Designing a minibinder for phosphatidylethanolamine-binding protein

The surface we are covering on phosphatidylethanolamine-binding protein is largely nonpolar: a proline-rich stretch near the N-terminus and a short helix from late in the chain, bordered by loops and a few charged side chains. Across it lies a 78-residue minibinder, two helices joined by a loop.

Here is the target: MTARIPLPYDFLPPVPAFELRSADLVDGATMPDEHVHARGNASPQLAWSGFPAGTRSFAVTCYDPDAPTAAGWWHWLAVNLPAEVTELPRGAGADDGGLPGGAFHVRNDFPGHRYDGAAPPPGPAHRYVFVVHALDVPALEVGPDTPAAQVGFHLTAHALGRAVLTVEYQSAP

And here is the starting binder: QEEFEELEEERKEAMEEARERMEEIIAEARKEAAKSGSPSKAEFSKEAMEELMQAYIIISAFVDFLAFKARMEEREER

In silico complex, binder last:
Amino acid sequence: MTARIPLPYDFLPPVPAFELRSADLVDGATMPDEHVHARGNASPQLAWSGFPAGTRSFAVTCYDPDAPTAAGWWHWLAVNLPAEVTELPRGAGADDGGLPGGAFHVRNDFPGHRYDGAAPPPGPAHRYVFVVHALDVPALEVGPDTPAAQVGFHLTAHALGRAVLTVEYQSAP
Amino acid sequence: QEEFEELEEERKEAMEEARERMEEIIAEARKEAAKSGSPSKAEFSKEAMEELMQAYIIISAFVDFLAFKARMEEREER
Repeated sequence: MTARIPLPYDFLPPVPAFELRSADLVDGATMPDEHVHARGNASPQLAWSGFPAGTRSFAVTCYDPDAPTAAGWWHWLAVNLPAEVTELPRGAGADDGGLPGGAFHVRNDFPGHRYDGAAPPPGPAHRYVFVVHALDVPALEVGPDTPAAQVGFHLTAHALGRAVLTVEYQSAP
Repeated sequence: QEEFEELEEERKEAMEEARERMEEIIAEARKEAAKSGSPSKAEFSKEAMEELMQAYIIISAFVDFLAFKARMEEREER
């Protein structure tokens, strides 16, 4: 069995985990077609709980660590969700209008200011790692066109906790 | 071989030091914010931000090293 790389969170400053659930996704399972880039391309419903006291905002990301690039592939970056928001409905990632007030998308690697679903090349399955980041500030110092790697740095610097849900998708060989 | 294992250990030590330094900087900023009575103001000085970024880069490079290693092992299986 081929060893898979650990997630970057395994090496970053540790933070408490909290619960991420979905009506659409099952942790460790295949991403349903409704959420795949070439198919329905809709963001999944996400709900979270158990985050640390002192949380001032959330960010939601989806990242493919298995993409054959030097830096993976960012599928979704939604930032500045208010602390009272603990759920996003299916399709919230279509544009900023689907996000609670003040929240917005940072450009993903496709590019676009939205969720874009799994699109691995034919071959082995890729992981799609959904993370809700509980943050110690009400807003990150990032904009819609901040490079995704810099957004990742800001998320790390301000993280109080992370909730992770991972699915896989394989394009037929 | 032995040279690759030595490089891996050196990179791991650098990653661990960088992680510890990040933890220290973040904890200090939060401590200072708590003292001010404004916990939502976990601010970093310019110097602290630069140090955080350098540490983050070192950790990211170690993750890339592990990804490279995993891909080499995958090729050998094929």

Every structure and outcome here is a computer prediction, with nothing measured in a lab.

At the outset, the binder's first helix runs along target F11 through P14, and its R30 forms a salt bridge with target D136. Its second helix covers target F153, L12, F11 and I5. Each design is made from, and compared with, the best so far, which we call the baseline.

Design 1. We begin with I59→V and R71→Y, and predicted binding is about the same. The smaller valine still rests against target F11 and L12. Binder R71 only grazes a target loop, and tyrosine finds no lasting contact, so there seems little to lose. We keep neither edit.

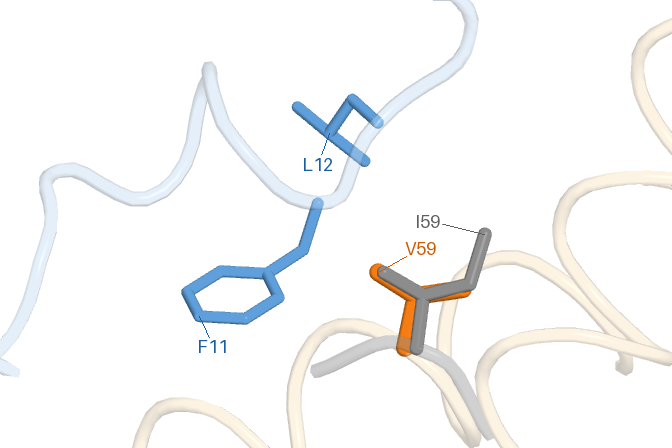
Binder I59→V beside target F11 and L12, with the old side chain gray, the new one orange and target residues blue. The close-ups each come from a single predicted structure, whose polar contacts are dashed; the text counts only contacts that most of the models share.

Design 2. With R19→K and E23→W, the design is predicted to bind far worse. In the baseline, these first-helix residues lie against target L12, P13 and P14. The variant cannot be placed reliably on the target, so we have no new contacts to explain the drop.

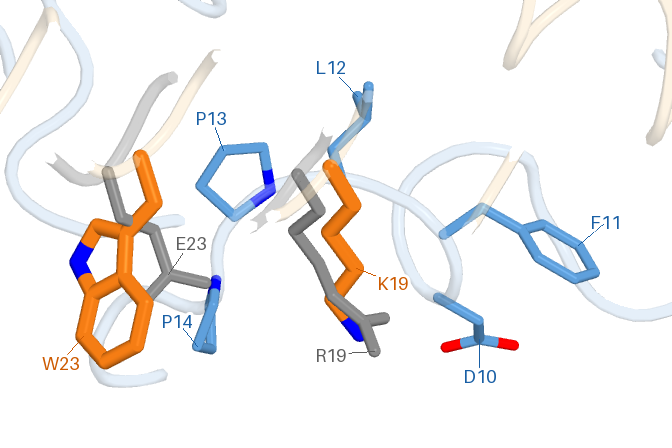
Binder R19→K and E23→W with target D10 through P14.

Design 3. The pair I26→V and V63→M comes out behind in the prediction. Methionine keeps target F11 and adds P8, but the shorter valine nearly lets go of target A157, and binder F44 loses target H158. Those losses may outweigh the gain.

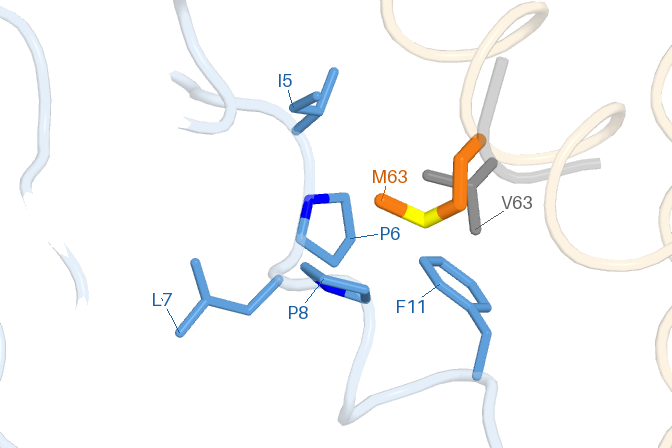
Binder V63→M with target I5 through P8 and F11.

Design 4. Next come K41→P and S60→M, which are predicted to boost binding greatly. Neither original residue holds a contact with the target. Now the proline, in the binder's loop, sits against target V137, and the methionine reaches from the second helix to target P8, although binder F44 slips off target A157. Both edits add nonpolar contact, and proline may also stiffen the loop. We cannot divide the credit, and both enter the baseline.

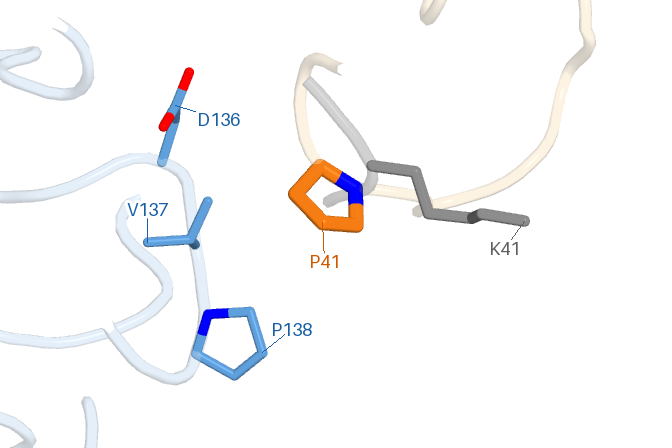
Binder K41→P with target D136, V137 and P138.

Design 5. The calculation disfavors P39→D with F62→L. Binder position 39 keeps its backbone hydrogen bond to target R56, and leucine still meets target F11, but binder R19 loses its hydrogen bond to the F11 backbone. Perhaps leucine covers that ring less well than phenylalanine does.

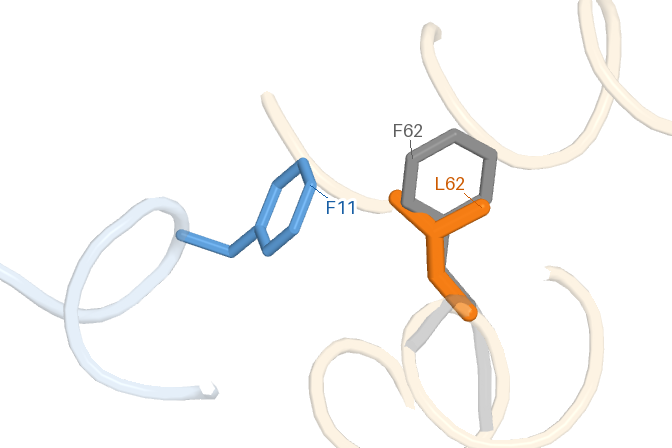
Binder F62→L beside target F11.

Design 6. A67→G and E77→N leave the prediction essentially level. Glycine gives up most of alanine's contact with target I5, while binder position 77 trades a glancing touch of target T2 for one of M1. These small contacts apparently count for little, and the baseline stays.

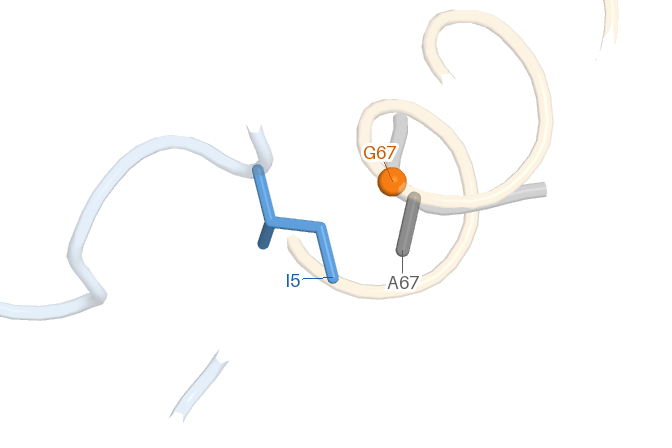
Binder A67→G beside target I5.

Design 7. Now take L52→T, Y56→N, I59→W and F62→V, which together are predicted to diminish binding sharply. The original residues form a hydrophobic face over target F11, L12, G152, F153 and T156. No dependable pose emerges for the variant. Shrinking three side chains, two to small polar ones, while enlarging the fourth plausibly spoils the fit.

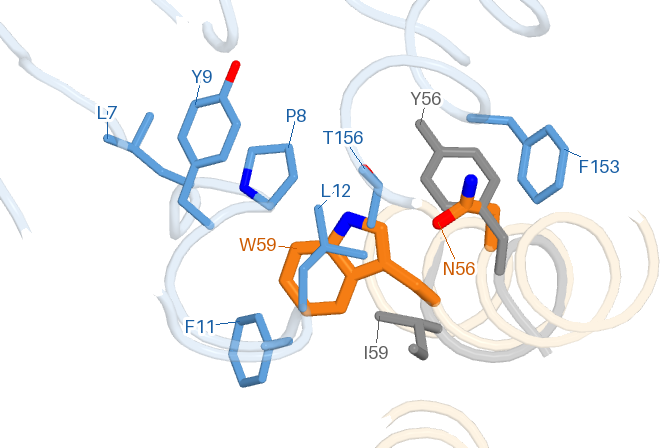
Binder Y56→N and I59→W, laid onto the earlier design's pose, with target residues including F11, L12, F153 and T156.

Design 8. With P39→G, I59→V, R71→H and E74→D, predicted binding hardly moves. Glycine preserves the backbone bond to target R56, and valine again covers target F11 and L12. Histidine drops arginine's hydrogen bond to the backbone of target A67, and aspartate loses a faint touch of target P124. New packing elsewhere, against target R56 and A157, may compensate. Nothing is carried forward.

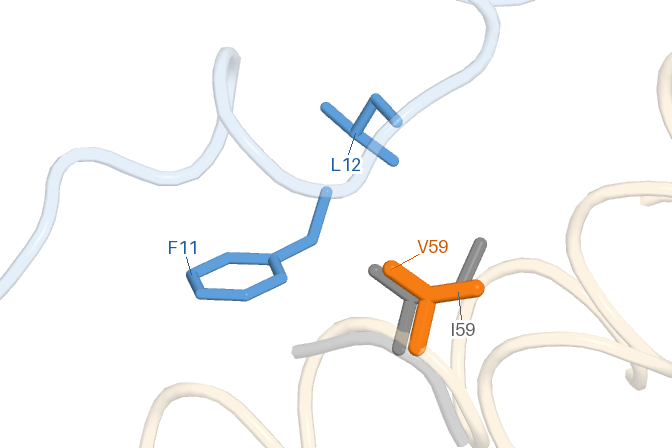
Binder I59→V with target F11 and L12.

Design 9. The set M15→E, I26→L, A42→I and R71→H comes out far behind in the prediction. Leucine adds target P13, and isoleucine settles against target D136. Histidine again loses the bond to target A67, a loss tolerated in design 8. Glutamate still touches target F11, but puts a charge where methionine offers a nonpolar surface. That is a reasonable suspect, though it is not tested alone.

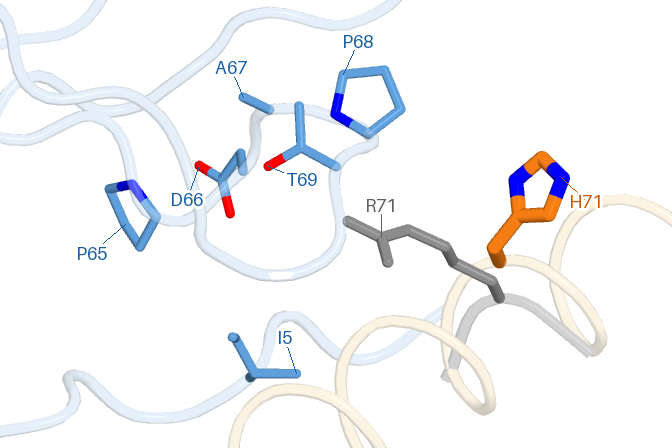
Binder R71→H with target I5 and P65 through T69.

Design 10. Combining F44→Y, Y56→F, A67→K and A70→I gives a design predicted to bind better. Tyrosine keeps target H158 and adds packing and a backbone hydrogen bond at target A157. Phenylalanine covers the same patch as binder Y56, suggesting that hydroxyl is dispensable. Lysine lies along target I5 and hydrogen-bonds to the backbone of target A67 and T69, a natural job for a long chain with an amine tip. Isoleucine reaches target A3 and I5, where alanine has no stable contact. All four join the baseline.

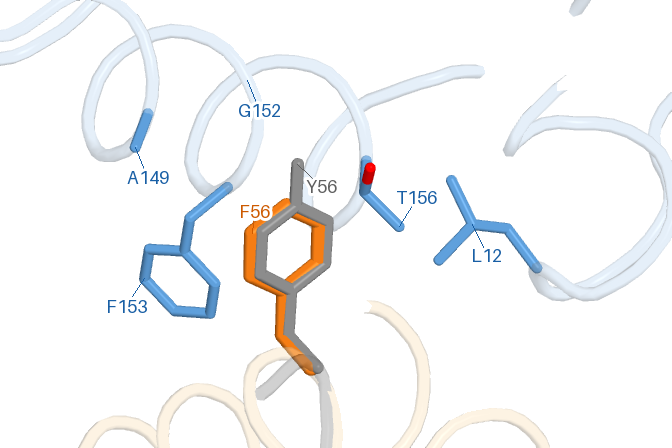
Binder Y56→F with target L12, A149, G152, F153 and T156.

Design 11. E23→W and K67→I are disfavored by the calculation. Tryptophan, like glutamate, touches target P13. Isoleucine retains target I5, but its side chain cannot replace lysine's hydrogen bonds to the target loop. That loss may explain the result, though binder R19 also shifts its bond from the backbone of target F11 to D10.

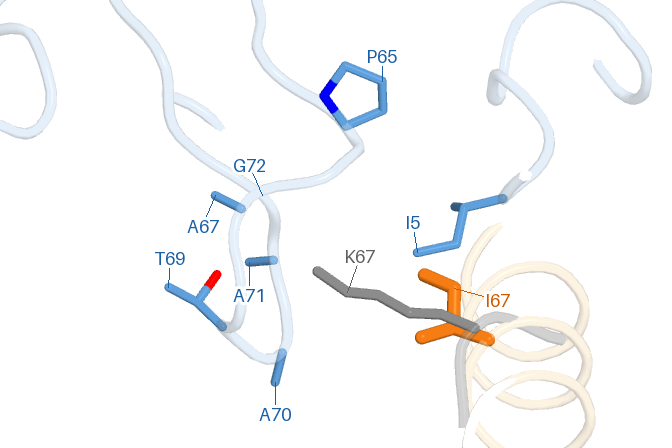
Binder K67→I with target I5 and loop residues including P65, A67 and T69.

Design 12. With A42→V and D64→R, we come out ahead in the prediction. Both turn glancing contacts into packing, valine against target D136 and arginine against target A70. Binder K67 gains a bond to the backbone of target P65 and binder P41 reaches target R56, while binder R30 loses its bond to target H158. A closer fit at the edges seems to help, and both edits pass into the baseline.

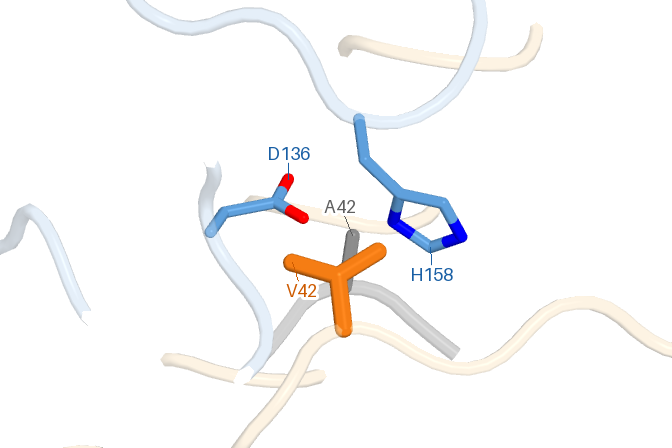
Binder A42→V with target D136 and H158.

Design 13. The calculation is indifferent to E23→I and E51→K. Isoleucine takes over glutamate's contact with target P13, and binder position 51 stays clear of the target with either charge. We keep the baseline.

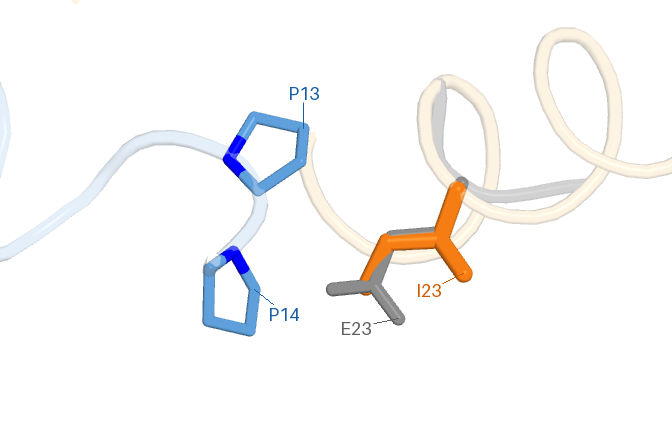
Binder E23→I with target P13 and P14.

Design 14. Together, R19→Q, K67→A, K69→R and I70→T are predicted to diminish binding greatly. Glutamine keeps the bond to the backbone of target F11 but no longer covers L12 and P13. Alanine forfeits lysine's loop hydrogen bonds, threonine only brushes target A3 through I5, and binder R71 loses its bond to target D66. Binder position 69 has no lasting contact either way, so the cost probably comes from the other edits.

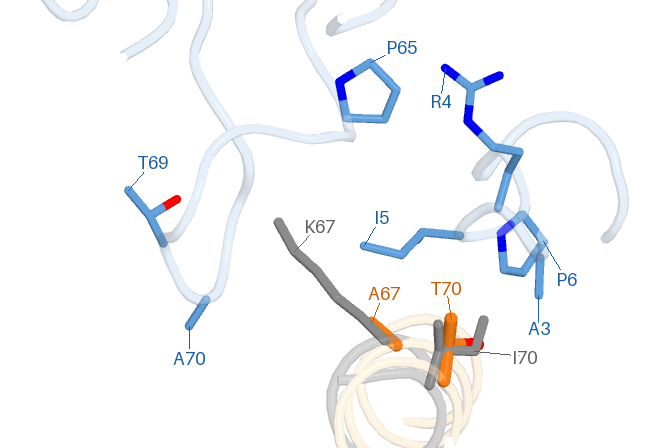
Binder K67→A and I70→T with target A3 through P6, P65, T69 and A70.

Design 15. The combination R30→Q, P39→V, I59→W and K67→Q is strongly disfavored by the calculation. Its placement is too uncertain for us to read contacts. Neutral glutamine cannot reproduce the salt bridge to target D136, and tryptophan, also present in design 7, may crowd target F11 and L12.

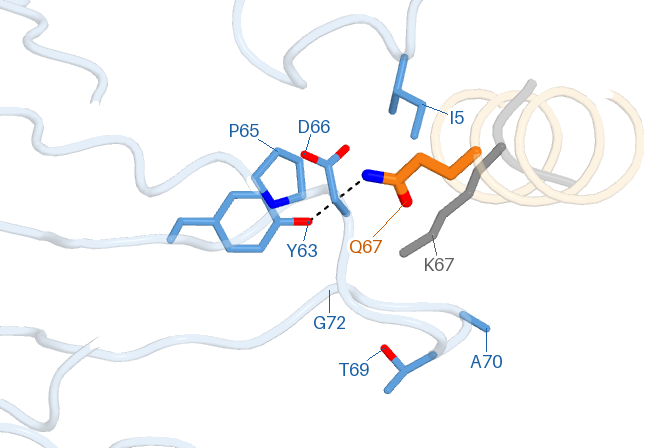
Binder K67→Q with target residues including I5, P65, D66 and T69.

Design 16. A binder carrying R19→E, V42→T, Y44→L and E74→M is predicted to bind worse. Glutamate retains target P13 but loses L12 and the bond to F11. Leucine scarcely reaches target A157 and H158, and methionine leaves target T2. New hydrogen bonds, from threonine to target D136 and from binder R30 to target H158, apparently fall short of making up the difference.

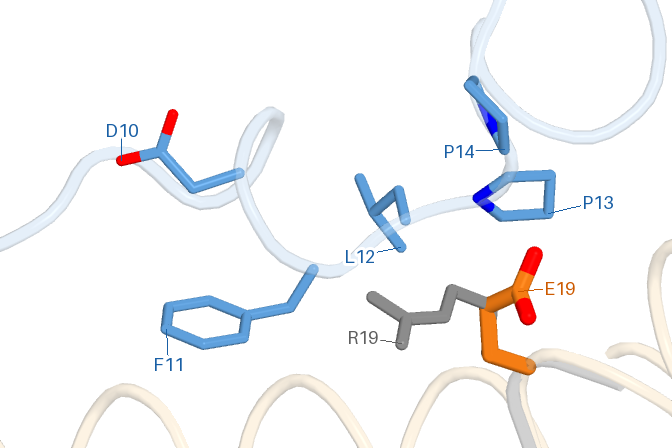
Binder R19→E with target D10 through P14.

That leaves design 12 as the best overall, with a confidently modelled interface and far better predicted binding than the start. It carries K41→P, A42→V, F44→Y, Y56→F, S60→M, D64→R, A67→K and A70→I.

Here is its sequence: QEEFEELEEERKEAMEEARERMEEIIAEARKEAAKSGSPSPVEYSKEAMEELMQAFIIIMAFVRFLKFKIRMEEREER

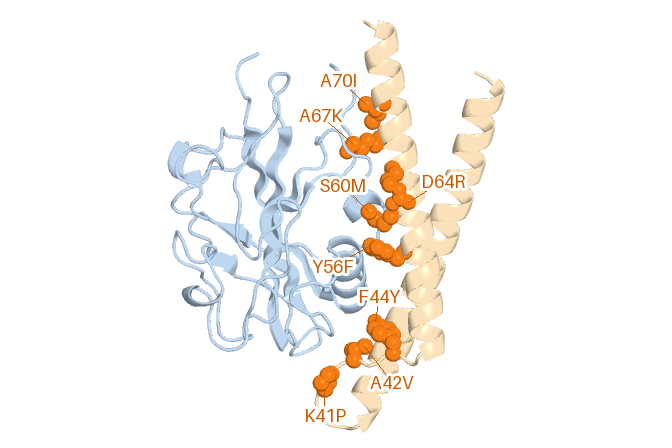
The whole final complex, with the target pale blue, the binder pale orange and side chains that differ from the start as orange spheres.

So what does this target want? The edits come in groups, so lessons about single positions are inferences. The predictions favor a hydrophobic center on the binder: M49, L52, M53 and an aromatic ring at 56 over target F153, with binder M15, F62, V63, L66 and isoleucine or valine at 59 around target F11. Binder M60 and I70 extend that face to target P8 and I5.

At the edges, they favor long, positively charged binder side chains: R19 for the backbone of target F11, R30 for target D136, and R64 and K67 for the target loop from P65 to A70. In the binder's own loop, they favor proline at 41, valine at 42 and tyrosine at 44.

They disfavor designs with tryptophan at binder position 23 or 59, charged or small polar residues in the hydrophobic center, or replacements for binder R19 and K67.